# Side-chain swaps in a nanobody against thymine-DNA glycosylase

The target is thymine-DNA glycosylase from Nitrososphaerota.

Target sequence: MEGLQKAETANPFKILIGTVLSARTRDENTTKAVTGLFKVYNTPQKLAKAKVKDIEKIIKSVGFYHVKSRRIIEVANIILTKYHGKVPADIDKLVEIPGVGRKTANCVLVYAFEKPAIPVDTHVHRISNRLGLVDTKTPEETEMELRKKVPKNIGCP

Starting nanobody, numbered sequentially along the chain: QVQLQESGGGLVQAGGSLRLSCAASGTIDELSVMGWYRQAPGKERELVAGITSSGYAFYADSVKGRFTISRDNAKNTVYLQMNSLKPEDTAVYYCAVPNYTSDRYSLEDYYWGQGTQVTVSS

Predicted structure:
Amino acid sequence: MEGLQKAETANPFKILIGTVLSARTRDENTTKAVTGLFKVYNTPQKLAKAKVKDIEKIIKSVGFYHVKSRRIIEVANIILTKYHGKVPADIDKLVEIPGVGRKTANCVLVYAFEKPAIPVDTHVHRISNRLGLVDTKTPEETEMELRKKVPKNIGCP
Amino acid sequence: QVQLQESGGGLVQAGGSLRLSCAASGTIDELSVMGWYRQAPGKERELVAGITSSGYAFYADSVKGRFTISRDNAKNTVYLQMNSLKPEDTAVYYCAVPNYTSDRYSLEDYYWGQGTQVTVSS
Repeated sequence: MEGLQKAETANPFKILIGTVLSARTRDENTTKAVTGLFKVYNTPQKLAKAKVKDIEKIIKSVGFYHVKSRRIIEVANIILTKYHGKVPADIDKLVEIPGVGRKTANCVLVYAFEKPAIPVDTHVHRISNRLGLVDTKTPEETEMELRKKVPKNIGCP
Repeated sequence: QVQLQESGGGLVQAGGSLRLSCAASGTIDELSVMGWYRQAPGKERELVAGITSSGYAFYADSVKGRFTISRDNAKNTVYLQMNSLKPEDTAVYYCAVPNYTSDRYSLEDYYWGQGTQVTVSS
């Protein structure tokens, strides 16, 4: 996954789709599938109108490729219609998308948007200060300090 | 080619309910998204709700918790249950499906119904 992330940095859509395909799949099989897929289907517009059989042929190296073929077309359609073709930089919006769990959403936020994996509200801010993890005055400051302490590869394939 | 026919609009008092239906005829892509849009006088057409063929539903923030979209794939029909209606919900409501053969893939290329008027009186 490291090679995929480096090659696809700053493209949130490719990171989102690649992470969905990587679930319960060996890295070399995921890399093969995303490489083939993004030669043609590199935007929400293109993937949203793809035929399932064409996608299946391209990604058959990944586990559960029949289900995943339909899922990534569905995800592309949601990005296109609900989010106007742009992947949202928001954890709560991302986890609402079918096939996108919190782990996938955190990967998108970290690698595509360089945002902290853990949103910081007033409760997390207070607890983090009480535990001595940070010494900050606002939730925004706490978020920035916790980002420095969180490993970059936390659960991202 | 897709043809869409809305029904169920009308006049209702604030707090009331209406159920809209949209029947599609012609060939619809099995993975298409079907949606409801609305346009109030002097305003631009806006998305109200959408639903995928798998049943994943999404809503504009202004209608969340009050409106429910549903879909009967066997009949190629989409429904919008509108509860707790407010005067600001007054608009012409349109059913729409993306035109997946269009190269531009823009709202003006969608297949649109003729619209059904919803009027919510105070």

Every structure and binding effect described here is inferred by computation, not observed in an experiment.

## The CDR2 and CDR3 loops

Is there reason to worry about the swap F58S in the binder? Yes, binding is predicted to worsen sharply. F58, in CDR2, rests against target K82, and with serine there the model finds no reliable pose. A small polar group probably cannot replace the ring's contact with the lysine's long hydrocarbon stem.

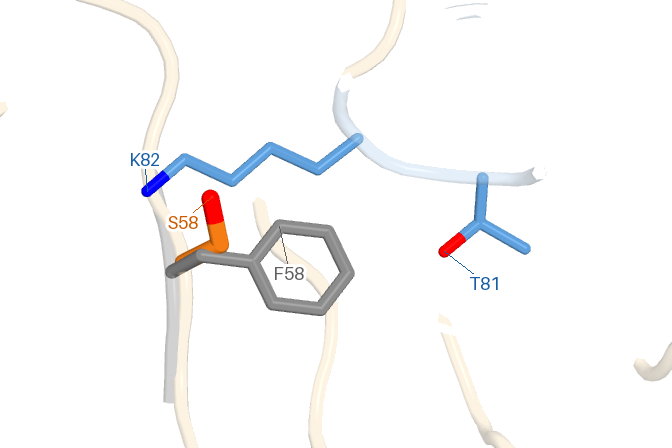
F58S laid onto the earlier design's pose near target T81 and K82, with the old side chain gray, the new one orange and target residues blue. Each close-up shows one of several predicted models, with close polar atoms joined by dashes; the description keeps to bonds found in a majority of the models.

If you tried Y110Q in the binder, what would you anticipate? Essentially no change in predicted binding. Y110, in CDR3, only grazes target T81, and glutamine makes no lasting contact, so little seems to be at stake. The starting design stays.

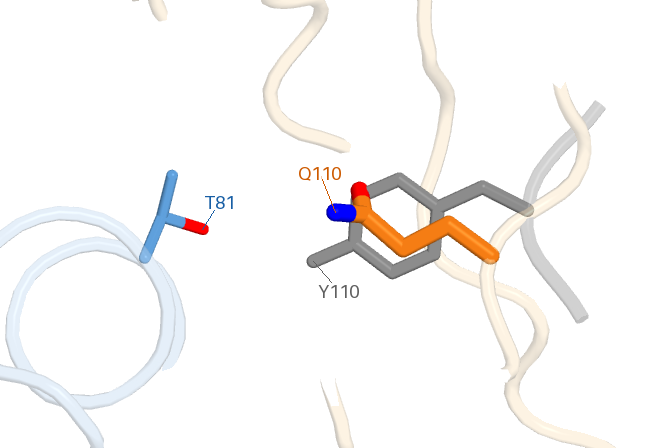
Y110Q beside target T81.

Does Y56K tend to improve or spoil binding? It is predicted to spoil it badly. Binder Y56, in CDR2, lies against target I78, E96 and P98, and hydrogen-bonds to K82 and the backbone of E96. The lysine variant has no dependable pose. A positive charge near target K82 may be unwelcome, despite the glutamates nearby.

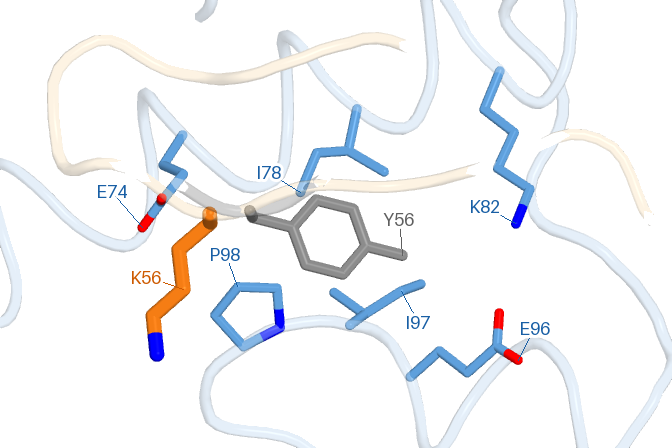
Y56K among target E74, I78, K82, E96 and P98.

If the binder carried F58L, would binding get stronger? No, it is expected to become much weaker. Leucine is hydrophobic too, yet the model cannot place this variant with confidence. The contact with target K82 seems to call for a broad, flat ring, which a branched chain imitates poorly.

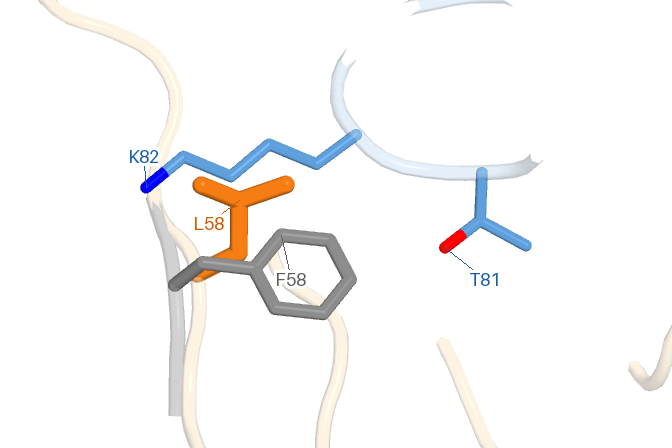
F58L laid onto the earlier design's pose near target T81 and K82.

Suppose Y105F were introduced into the binder. What would happen? Predicted binding improves. Y105, in CDR3, sits against target Q45 and L80, and phenylalanine keeps both contacts while adding A48. Removing the hydroxyl, which has no hydrogen bond to the target, plausibly lets the ring settle closer to this helical surface. This variant becomes the best design so far.

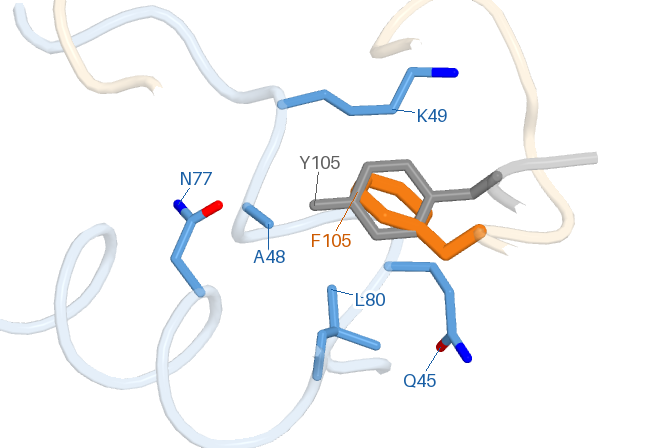
Y105F with target Q45, A48, K49 and L80.

Is T101V a help, a hindrance or neither? Neither, by the prediction. At this binder position in CDR3, threonine and the similarly shaped valine both just brush target K49, so trading a hydroxyl for a methyl appears to matter little. The swap is not kept.

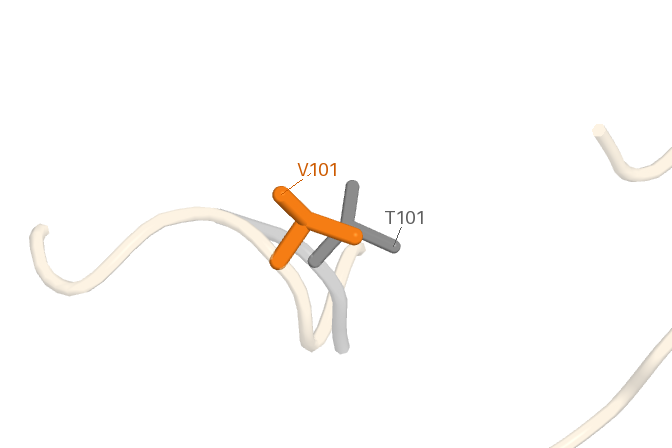
T101V, with no target residue close enough to be drawn.

Should we be concerned about Y56N in the binder? No, it is predicted to enhance binding. Asparagine gives up the tyrosine's contacts with target I78 and E96, but still touches P98 and forms a hydrogen bond to E74. Elsewhere, binder L47 in the framework meets target K82, binder S54 adds a backbone hydrogen bond to E74, and binder F58 reaches I78.

The smaller side chain may let CDR2 sit more snugly. It also shows that the ring is dispensable, so lysine's earlier result more likely reflects its charge or length. Y56N joins Y105F in the best design so far.

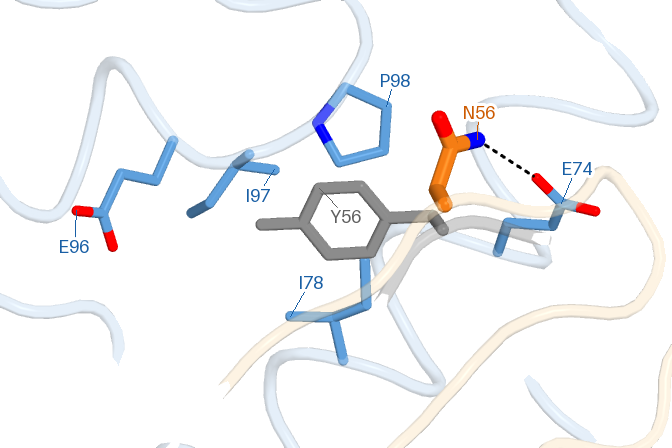
Y56N with target E74, I78, E96 and P98.

## CDR3 beside target A48 and K49

What would you anticipate from F105Y, which restores the binder's original tyrosine? A steep decline in predicted binding. F105 now lies against target Q45, A48, K49 and L80, whereas tyrosine keeps only Q45 and L80. Binder Y100 also stops packing against target N77, and the backbone hydrogen bond from binder S54 to target E74 disappears. One hydroxyl seems enough to unsettle the fit as far away as CDR2.

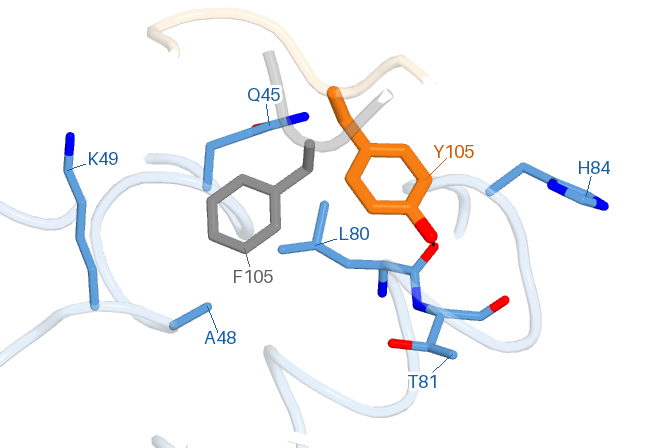
F105Y with target Q45, A48, K49 and L80.

Would F105R tend to improve binding or spoil it? The prediction is that it spoils it severely. The binder loses the ring that touches four target residues, and no convincing pose emerges. Arginine would bring a positive charge close to target K49, at a site that apparently prefers a wholly nonpolar group.

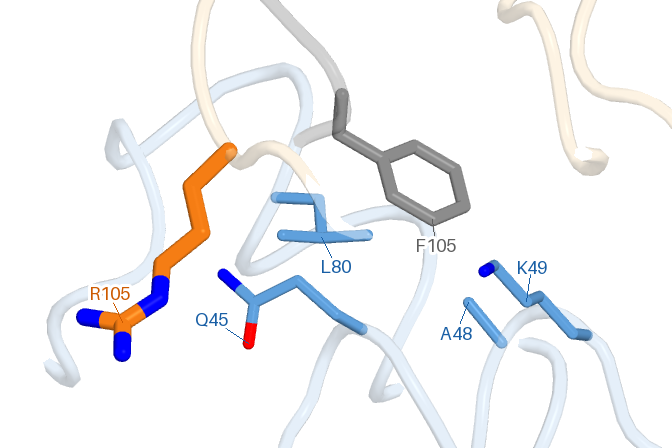
F105R with target Q45, A48, K49 and L80.

With Y100L, would the binder hold the target more tightly? No, modelled binding is far weaker. Binder Y100 presses against target A48, K49 and N77 and hydrogen-bonds to N77. Leucine only skims all three and cannot make that bond, while binder F105 loses contact with A48. Ring and hydroxyl go together here, so their contributions cannot be separated.

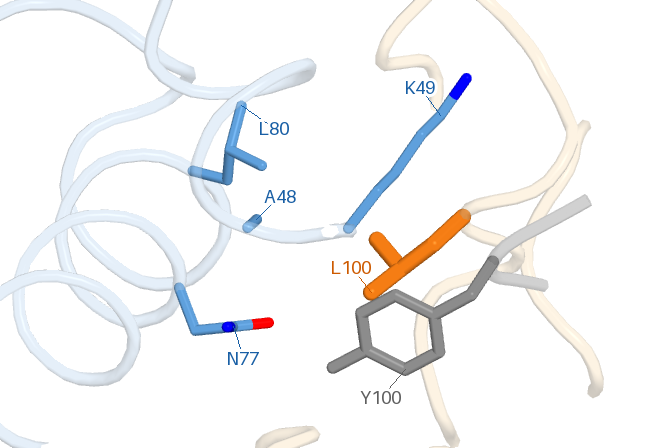
Y100L with target A48, K49, N77 and L80.

## CDR1 and the charged contacts

Suppose the binder were given V33P. How would binding respond? It is expected to weaken greatly. V33, in CDR1, rests on target N77 and T81, and proline retains only N77. That loss alone may not explain so large an effect. Proline also restricts the backbone and removes its amide hydrogen, which could strain the loop.

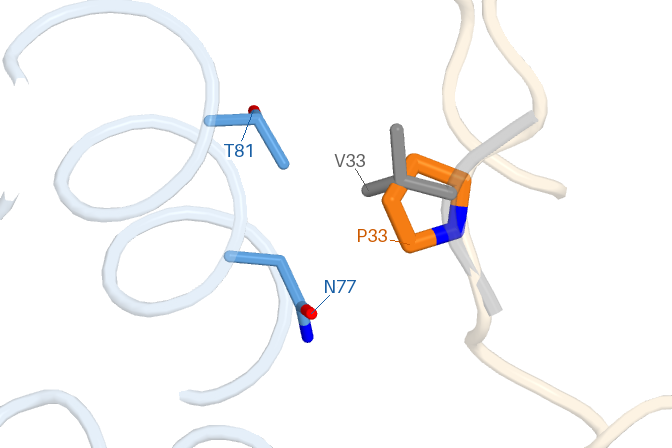
V33P beside target N77 and T81.

What is the verdict on E30Y: help, hindrance or neither? A hindrance, according to the model. Binder E30, in CDR1, forms a salt bridge with target R70, which tyrosine hardly touches. An aromatic ring can stack on arginine, but here the opposite charge appears to be the better partner.

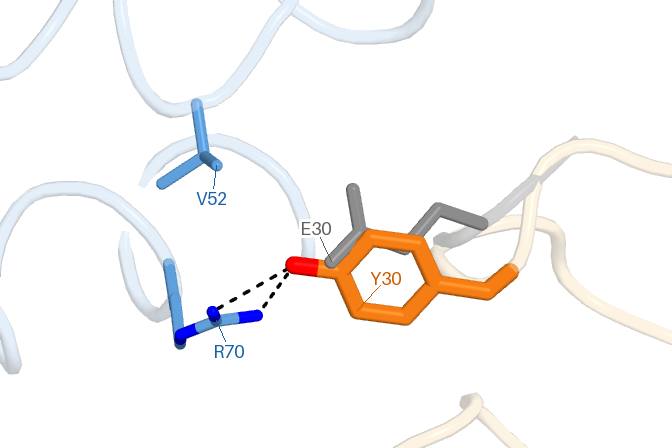
E30Y near target V52 and R70.

Is D103L anything to worry about? Yes, predicted binding falls a long way. Binder D103, in CDR3, makes a salt bridge with target K49, and leucine leaves only a glancing contact. The lysine's charged tip probably needs a partner that a hydrocarbon cannot provide.

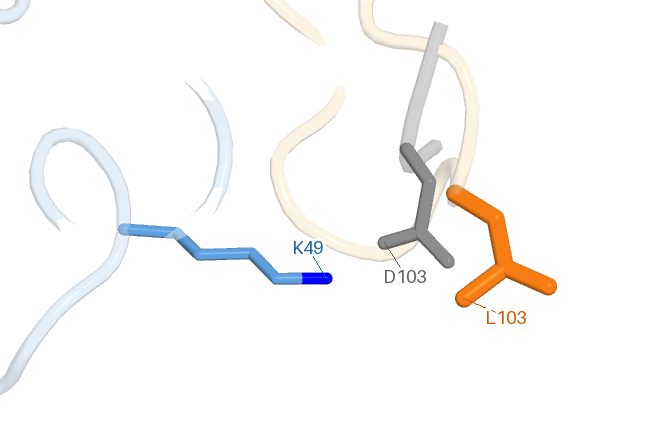
D103L beside target K49.

## Around target T81 and K82

If you tried P98L in the binder, what would you expect? A large decline in computed binding, with no trustworthy pose. The binder's own P98, in CDR3, makes only faint contact with target T81, so the contacts do not explain the result. Its rigid ring may help shape the loop that presents Y100, D103 and F105.

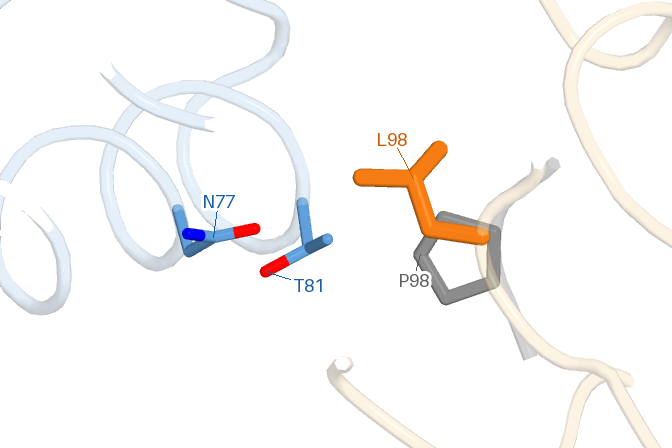
Binder swap P98L near target N77 and T81.

Does F58K tend to help binding or harm it? It is predicted to harm it greatly. In the best design so far, binder F58 covers target I78, T81 and K82, and the lysine variant yields no settled pose. Repulsion from K82 may contribute, but uncharged serine and leucine also fared very poorly, so loss of the ring is the likelier common cause.

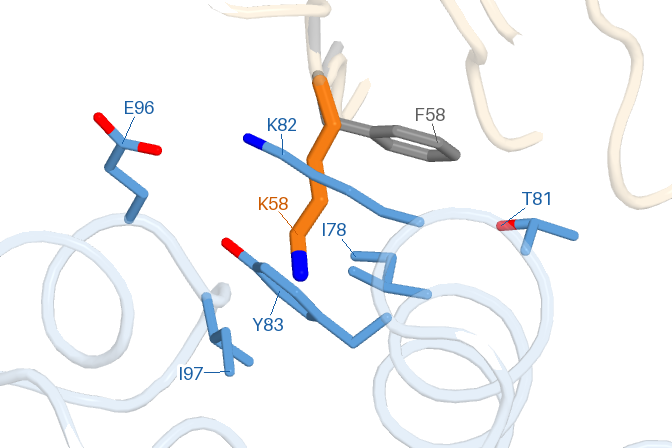
F58K laid onto the earlier design's pose near target I78, T81, K82 and E96.

If the binder carried Y59E, would binding strengthen? No, it is predicted to weaken. Binder Y59, in CDR2, hydrogen-bonds to target K82 through its backbone. Glutamate might seem a natural match for lysine, but no salt bridge forms and only a marginal contact remains. The tyrosine side chain may help hold that backbone in position.

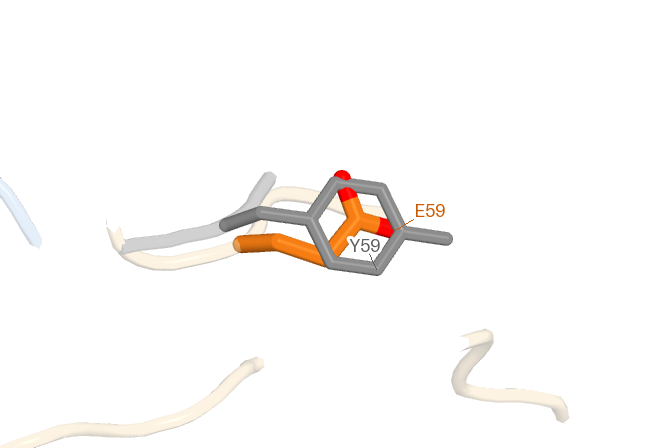
Y59E, with no target residue close enough to be drawn.

## What this target wants from a binder

The best design overall carries Y56N and Y105F. It has a confidently modelled interface and is predicted to bind far better than the starting nanobody.

Final sequence: QVQLQESGGGLVQAGGSLRLSCAASGTIDELSVMGWYRQAPGKERELVAGITSSGNAFYADSVKGRFTISRDNAKNTVYLQMNSLKPEDTAVYYCAVPNYTSDRFSLEDYYWGQGTQVTVSS

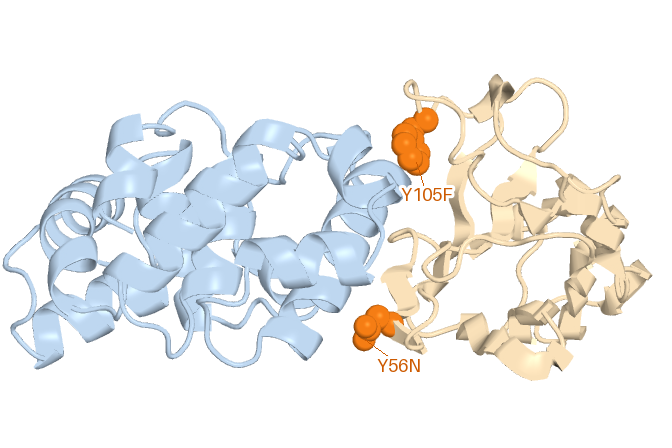
The whole final complex, with the target pale blue, the binder pale orange and the side chains that differ from the start as orange spheres.

The predictions favor three aromatic side chains on the binder, set against a mostly helical target surface. F58 covers target I78, T81 and K82, Y100 spans A48, K49 and N77, and F105 lies on Q45, A48, K49 and L80. The exact ring matters at position 105, where phenylalanine is preferred to tyrosine.

They also favor polar groups matched to particular partners. A small, neutral asparagine at binder position 56 joins T52, S53 and S54 in hydrogen-bonding to target E74. Acidic side chains at binder positions 30 and 103 pair with target R70 and K49.

Binder V33, P98 and Y59 appear worth keeping, perhaps partly for the backbone shapes they support, while positions 101 and 110 tolerate the swaps tried. The changes to avoid, on these predictions, are positive charges at binder positions 56, 58 and 105, smaller nonaromatic replacements for F58 or Y100, proline at position 33, and hydrophobic residues in place of the two acidic side chains.